# Substitutions in a minibinder against a putative secreted tick protein

The target, a putative secreted protein from Ixodes (possibly one domain of it): MENLLPFLLVYIAVCGSVANAQLLSYNTSHTYLEQALRRFVEYYRLDPMTLPNVNQSFERRVFFTRFRGQATLTNGSLVGLSTVHRTEYFHFSATRKGIYVHADFGAGPLQLLYAGDVTLIGMTYAVDVVIAIQKIRVILEVVE

The starting design, a 64-residue minibinder: MKRIIITITVTIPDDDEEEEVEATFIIESPDGDPDNIKITITISGKDNPKLQLVAILLLKYYRN

The two are predicted to dock like this:
Amino acid sequence: MENLLPFLLVYIAVCGSVANAQLLSYNTSHTYLEQALRRFVEYYRLDPMTLPNVNQSFERRVFFTRFRGQATLTNGSLVGLSTVHRTEYFHFSATRKGIYVHADFGAGPLQLLYAGDVTLIGMTYAVDVVIAIQKIRVILEVVE
Amino acid sequence: MKRIIITITVTIPDDDEEEEVEATFIIESPDGDPDNIKITITISGKDNPKLQLVAILLLKYYRN
Repeated sequence: MENLLPFLLVYIAVCGSVANAQLLSYNTSHTYLEQALRRFVEYYRLDPMTLPNVNQSFERRVFFTRFRGQATLTNGSLVGLSTVHRTEYFHFSATRKGIYVHADFGAGPLQLLYAGDVTLIGMTYAVDVVIAIQKIRVILEVVE
Repeated sequence: MKRIIITITVTIPDDDEEEEVEATFIIESPDGDPDNIKITITISGKDNPKLQLVAILLLKYYRN
């Protein structure tokens, strides 16, 4: 529902500033960021993460005729964001020119779940969607 | 100029292969004006139903 992107960006910038100001070693800084990301996931209750509903039209050829269908996906859930971890690189810099943040993190394995209805040729069929996700990698870069 | 770049790569197993969807979101404020923001979205990956759903969710997440 709400857009968490601004909050995540601020949170990562603050955590990066704390690590940088304390002159934490490379290894210690990555452990700090990893713990901070897991706290973020816990605080916003992102595992499981509720996903928005999806309505998508499509076409399917049946014999010589193309038919239009509709897929409606509801009760969306993303399971596994608690597996969030650092990957390799985090860099925070504050200069007279501005702030620079580079954060590289990932999560996995995860599972994407939806309940759905597919309508084709005036008939509606109930479906369950299960998609296995091996990993998600996110690279954030802020340049001021 | 202020710019935020977000690159999200989602890897899904498909048989003996790993399939990827990559989405890049670039949010720019050329004048630093919060009312003048340019958003560029690039999504790449194979054209299959699983990757299409992931791409749609990435777009909906960003817009919300």

The starting binder lays its first strand alongside target residues Gln134 to Val143, pairing through backbone hydrogen bonds. Side chains from that strand meet hydrophobic target residues, including Ile133, Ile136, Val138 and Val142. The binder's helix covers a neighbouring patch that includes target Pro52, Leu73, Leu112, Tyr114 and Ile131.

All structures and effects on binding here are computed, so treat them as plausible estimates rather than measurements. Each trial makes substitutions in the best design so far, the incumbent, and is compared with it.

## Trial 1

Q: What do Ile6Leu, Ile12Trp and Ile27Phe do to the starting design?

A: The modelled interface deteriorates, and the incumbent stays. The variant cannot be placed reliably, so its contacts are unknown. Beforehand, binder Ile6 rests against target Leu5 and Leu140, Ile12 meets target Ile131, and Ile27, on the second strand, has no consistent partner. Tryptophan may be too bulky for position 12, but any of the three substitutions could be responsible.

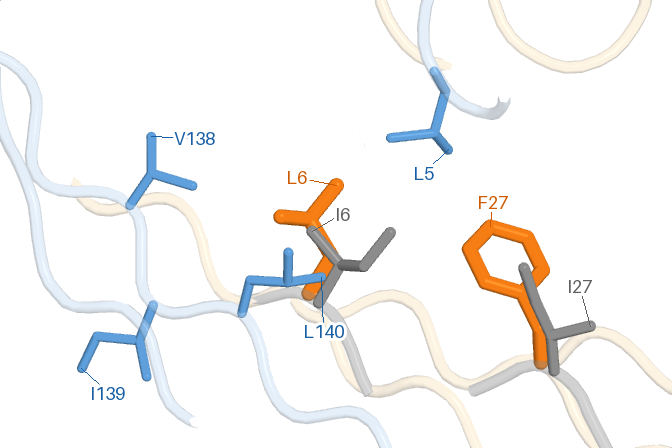
Ile6Leu and Ile27Phe with target Leu5, Val138, Ile139 and Leu140, showing old side chains in gray, new ones in orange and target residues in blue. In every panel, a dashed line is a polar contact in that particular model; the description keeps to bonds found in a majority of the models.

## Trial 2

Q: How does the binder fare with Arg3Lys, Ile56Val and Tyr62Leu?

A: The modelled interface holds steady, so none is kept. Binder Lys3 preserves arginine's positive charge and its backbone hydrogen bond to target Val143. In the helix, Ile56 lies against target Gln56, whereas the shorter valine only grazes it and target Val54. Neither residue at position 62 engages the target consistently. Binder Phe25 gains contact with target Leu5, possibly offsetting the looser helix contact.

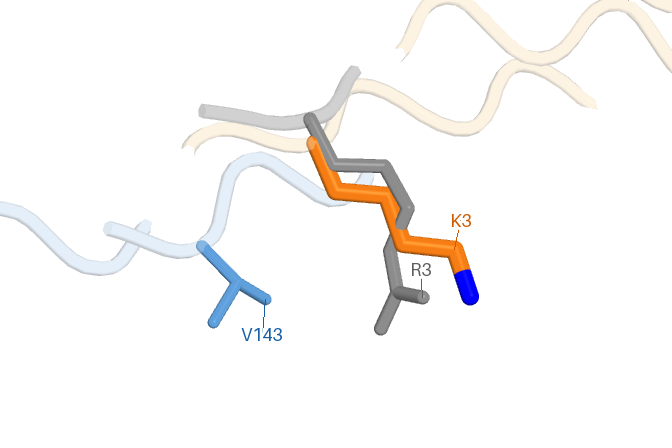
Arg3Lys beside target Val143.

## Trial 3

Q: What follows from Pro13Glu and Tyr61Ile?

A: The modelled interface improves, and this variant becomes the incumbent. Binder Pro13, at the end of the first strand, sits against target Ala132 and Gln134. Glutamate keeps the Gln134 contact and forms a backbone hydrogen bond with Ala132. Proline lacks a backbone NH, so replacing it plausibly lets the strand pairing extend.

Binder Ile12 also gains target Ile133, while Glu18 loses its hydrogen bond to target Gln134. Helix position 61 trades a faint contact with target Met49 for one with Pro6. Neither substitution is tested alone.

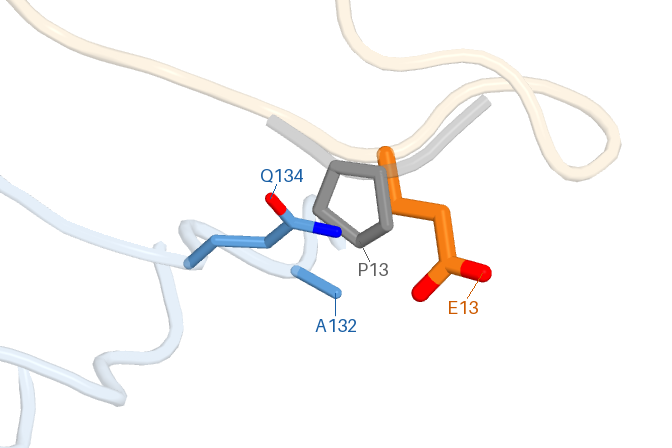
Pro13Glu with target Ala132 and Gln134.

## Trial 4

Q: What happens with Ile4Val and Ile5Val?

A: The modelled interface is essentially unchanged, and the incumbent remains. Binder Val4 keeps isoleucine's contact with target Val142 and adds Leu9. Position 5 retains its backbone bond to target Glu141. Both amino acids are beta-branched and favor strands, which may explain the tolerance.

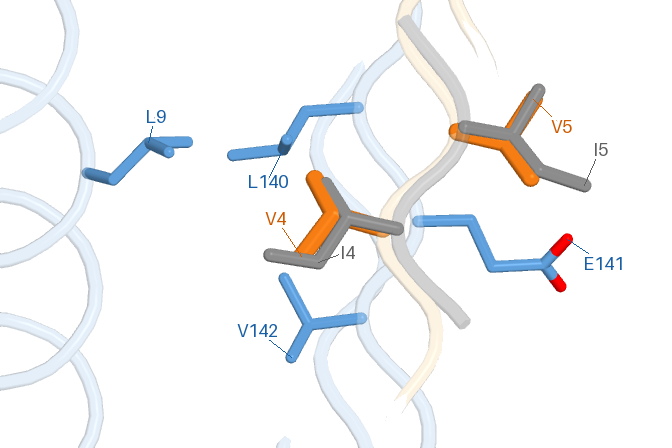
Ile4Val and Ile5Val with target Leu9, Leu140, Glu141 and Val142.

## Trial 5

Q: Where do Ile12Tyr and Ile61His lead?

A: The modelled interface deteriorates sharply, and both are discarded. No dependable placement emerges for the variant. In the incumbent, binder Ile12 nestles against target Ile131 and Ile133, while Ile61 only brushes target Pro6. Together with trial 1, this suggests that position 12 has little room for an aromatic ring, although the more polar histidine at 61 may contribute.

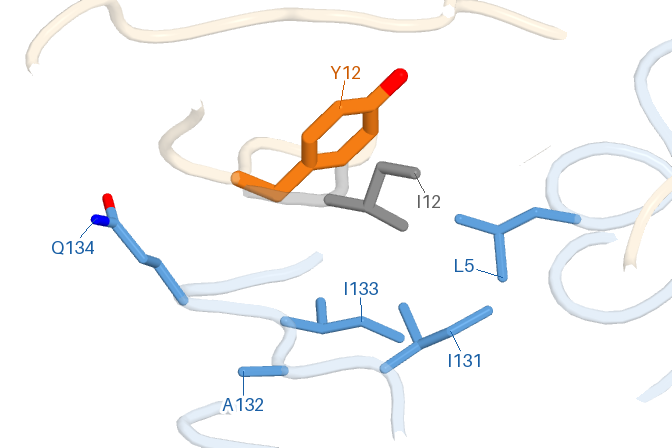
Ile12Tyr with target Leu5, Ile131, Ala132, Ile133 and Gln134.

## Trial 6

Q: What is the effect of Met1Glu, Glu13Gln and Lys60Arg?

A: There is no appreciable change in the modelled interface, and none is retained. The binder's first residue stays marginal to target Val143 and Glu144. Gln13 keeps the backbone bond to target Ala132 but loses the Gln134 contact. In the helix, Lys60 leans on target Pro52, while arginine instead hydrogen-bonds to the backbone of target Asn53, perhaps an even exchange.

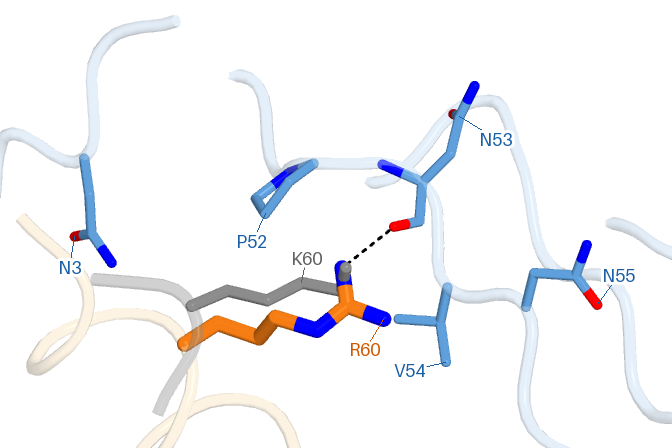
Lys60Arg with target Asn3, Pro52, Asn53, Val54 and Asn55.

## Trial 7

Q: How do Glu13Arg and Arg63Ala compare with the incumbent?

A: The modelled interface comes out level, so the incumbent stands. Binder Arg13 gives up contact with target Gln134 but retains the backbone bond to Ala132. With glutamate, glutamine and arginine all tolerated, charge seems unimportant here. Position 63, at the helix end, only skims target Asn3 as either arginine or alanine.

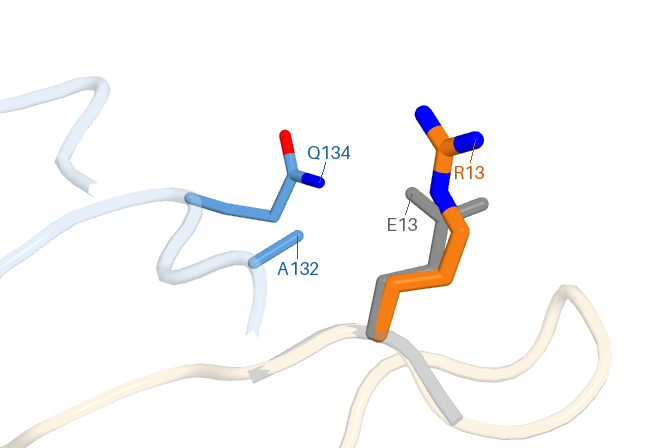
Glu13Arg beside target Ala132 and Gln134.

## Trial 8

Q: What comes of Ile4Val, Ile8Asn and Arg63Leu?

A: The modelled interface deteriorates, and the variant is dropped. Binder Ile8 sits against target Val138, but asparagine makes only glancing contact with it and Arg137. Val4 again meets target Leu9 and Val142, and Leu63 loses a tenuous contact with target Asn3. Since Val4 and a change at 63 were tolerated earlier, the likeliest cause is Asn8, a polar side chain facing a hydrophobic partner.

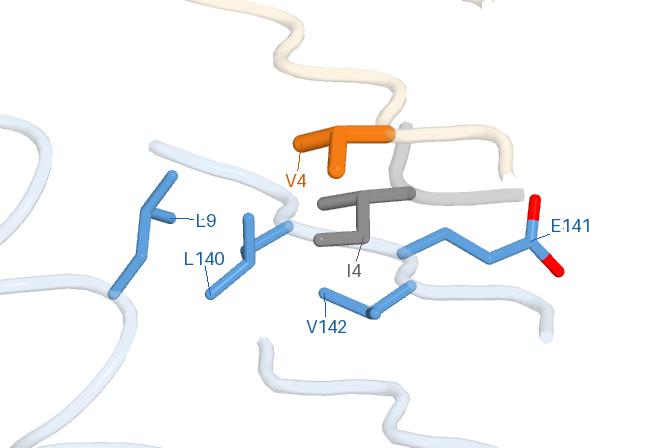
Ile4Val with target Leu9, Leu140, Glu141 and Val142.

## Trial 9

Q: What do Ile12Leu and Tyr62Leu bring?

A: They leave the modelled interface about where it was, and neither is adopted. Binder Leu12 keeps target Ile131 but loses Ile133. Tyr62, which lies against target Phe7 in this incumbent, gives way to a leucine that just reaches target Leu5. Elsewhere, binder Glu13 settles against target Ala132 and Phe25 against Leu5, while Glu18 loses its close fit with Gln134. An aliphatic residue of isoleucine's size appears acceptable at 12.

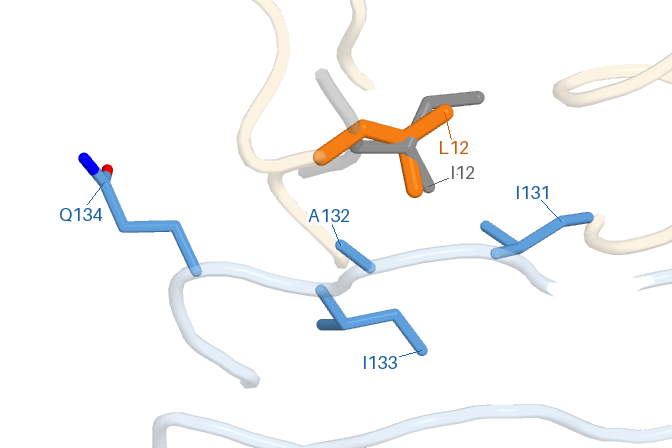
Ile12Leu with target Ile131, Ala132, Ile133 and Gln134.

## Trial 10

Q: How does the design respond to Ile27Val and Arg63Ile?

A: The modelled interface is much the same, and the incumbent carries on. Binder position 27 loses a fleeting contact with target Leu4, and position 63 stays at the fringe of target Asn3. Binder Glu13 loses its backbone bond to target Ala132 without evident cost, so that bond may not be what helped in trial 3.

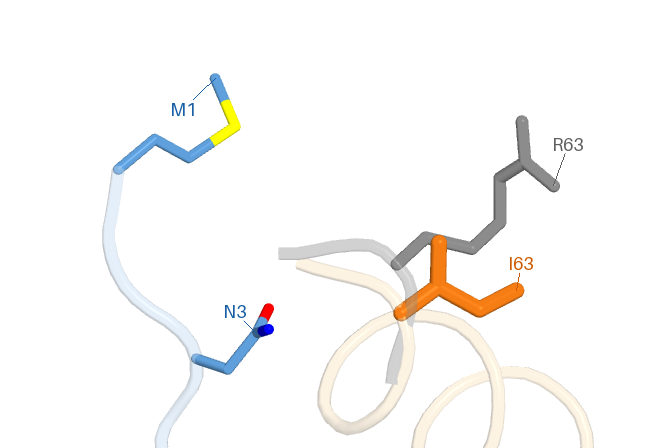
Arg63Ile with target Met1 and Asn3.

## Trial 11

Q: What results from Lys2Leu and Leu57Val?

A: The modelled interface improves, and both pass into the new incumbent. In the helix, binder Leu57 contacts target Pro52, Leu112 and Tyr114, whereas valine meets Leu51 and Tyr114. Binder Leu53 gains target Ile131 and Ile61 gains Met49, suggesting that the smaller side chain lets the helix settle differently.

Binder Glu18 recovers its hydrogen bond to target Gln134, while Ile12 loses Ile131 and Glu13 loses its contacts with Ala132 and Gln134. Position 2 stays peripheral, near target Val143 and Glu144, but its contribution cannot be separated out.

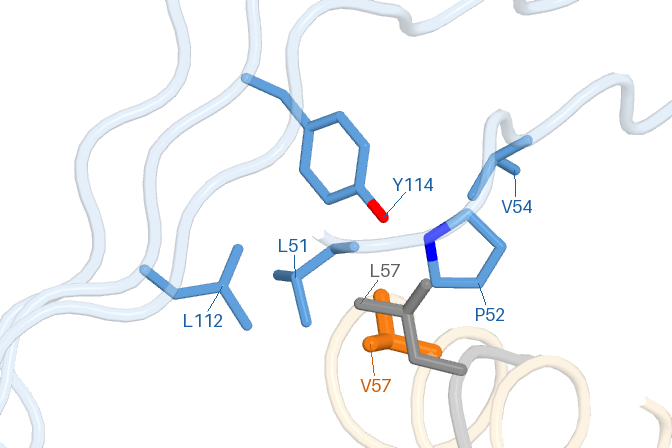
Leu57Val with target Leu51, Pro52, Val54, Leu112 and Tyr114.

## Trial 12

Q: What happens with Arg3Glu, Glu18Gln and Val57Pro?

A: The modelled interface deteriorates severely, and all three are set aside. Binder Pro57 keeps target Leu51 but exchanges Tyr114 for Leu112. Along the helix, binder Ile56, Lys60 and Ile61 lose target Gln56, Val54 and Met49, respectively. Proline interrupts helical hydrogen bonding, which could explain these losses.

The other substitutions may also matter. Binder Glu3 reverses a charge while keeping its backbone bond to target Val143, and Gln18 still hydrogen-bonds to target Gln134 but fits against it less closely.

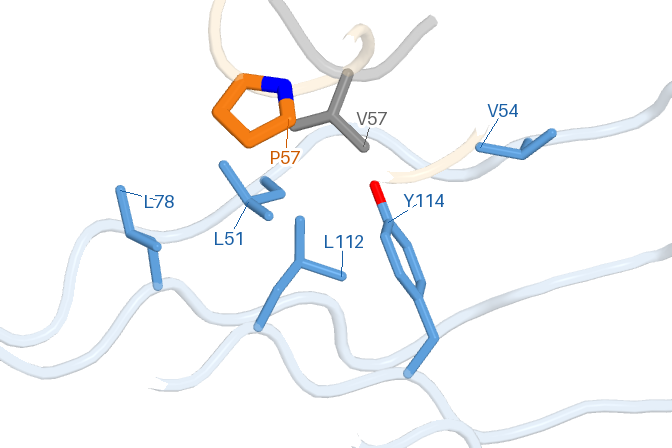
Val57Pro with target Leu51, Val54, Leu78, Leu112 and Tyr114.

## Trial 13

Q: How do Arg3Asn, Ile12Val and Tyr62Trp fare?

A: The modelled interface deteriorates, leaving the incumbent in place. Binder Asn3 keeps the backbone bond to target Val143, and position 12 shifts from target Ile133 to Ile131. Trp62 retains tyrosine's contacts with target Leu4 and Phe7, and its backbone hydrogen-bonds to target Asn3. Binder Thr11 gains contact with target Gln134, and Glu13 bonds to Ala132 again. These mostly added contacts do not explain the decline.

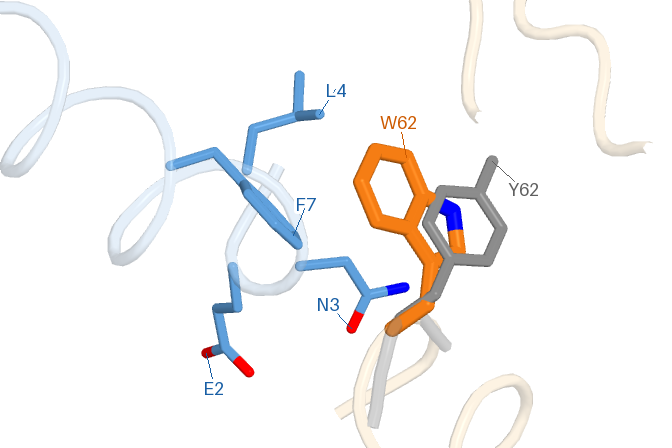
Tyr62Trp with target Glu2, Asn3, Leu4 and Phe7.

## Trial 14

Q: What is the outcome of Thr9Ile, Val54Ile and Tyr62Ile?

A: The modelled interface improves, making this the incumbent, with all three carried forward. In the helix, binder Val54 hardly reaches target Leu112 and Ile131, while the larger isoleucine rests against Ile133, plausibly filling hydrophobic space. Binder Ile9 keeps threonine's backbone bond to target Arg137 and suits a strand.

The gain comes despite losses: binder position 62 lets go of target Leu4 and Phe7, Ile6 of Leu140, and Leu53 of Ile131. No single substitution can be credited.

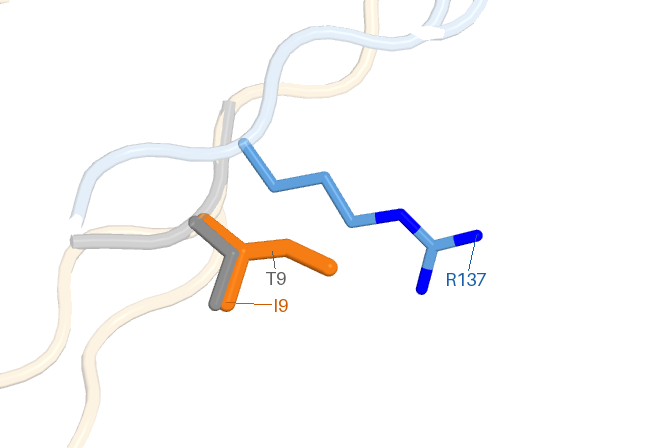
Thr9Ile beside target Arg137.

## Trial 15

Q: What do Arg3Leu and Ile54Met do?

A: The modelled interface deteriorates markedly, and neither is kept. Binder Met54 adds target Leu112 and Ile131 to isoleucine's Ile133 contact, Ile6 regains target Leu140, and Leu3 keeps the backbone bond to target Val143. The contacts alone offer no explanation. Flexible methionine may fit less well, or the lost charge may matter: every trial removing the positive charge at position 3 fares worse, though always alongside other substitutions.

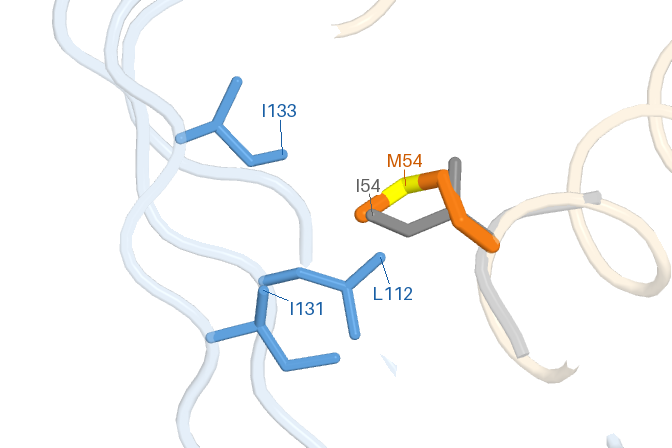
Ile54Met with target Leu112, Ile131 and Ile133.

## Trial 16

Q: What follows from Val10Thr, Glu18Asn and Lys50Tyr?

A: The modelled interface deteriorates steeply, so the incumbent is retained. Binder Thr10 still meets target Ile133 and Ile136, but brings a hydroxyl into a hydrophobic spot, probably at a cost. The shorter, neutral Asn18 keeps the hydrogen bond to target Gln134 but loses the close fit. Tyr50 contacts target Ile131, as lysine does. Their separate effects are unresolved.

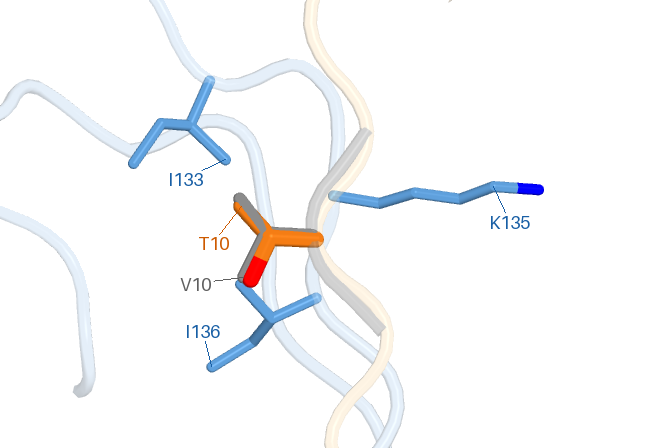
Val10Thr with target Ile133, Lys135 and Ile136.

## The final design

The overall best comes from trial 14: MLRIIITIIVTIEDDDEEEEVEATFIIESPDGDPDNIKITITISGKDNPKLQLIAIVLLKIIRN

It carries Lys2Leu, Thr9Ile, Pro13Glu, Val54Ile, Leu57Val, Tyr61Ile and Tyr62Ile. Its modelled interface improves greatly on the start and is predicted with confidence.

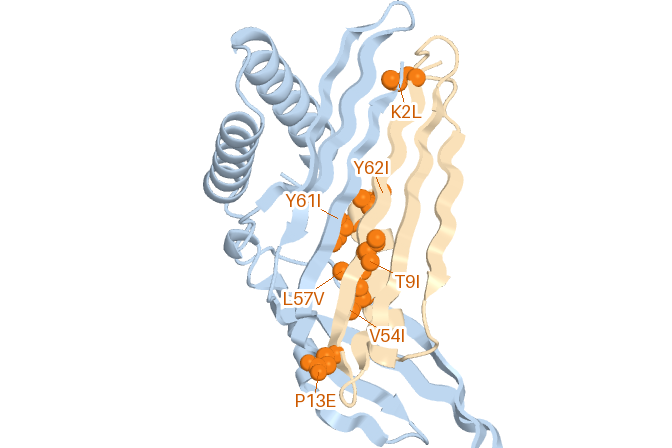
The whole final complex, with the target in pale blue, the binder in pale orange and side chains that differ from the start as orange spheres.

## What this target wants

The predictions favor a binder strand whose positions 3, 5, 7, 9 and 11 pair through the backbone with target Val143 to Gln134. Between them belong aliphatic side chains: isoleucine or valine at 4 against target Leu9 and Val142, Ile6 against Leu5, Ile8 against Val138, Val10 against Ile133 and Ile136, and isoleucine or leucine at 12 near Ile131 and Ile133.

On the helix, they favor compact hydrophobic residues: Leu53 against target Val54 and Leu73, Ile54 against Ile133, Ile56 against Val54 and Gln56, Val57 against Leu51 and Tyr114, and Ile61 against Met49 and Pro52. Binder Lys50 and Lys60 flank these, meeting target Ile131 and Pro52, respectively. A positive residue at 3 and Glu18 opposite target Gln134 look worth keeping, while position 13 accepts varied charges.

Because the substitutions come in groups, the cautions are inferences. The predictions argue against aromatic rings at 12, polar residues at 8 and 10, proline within the helix, and possibly methionine at 54.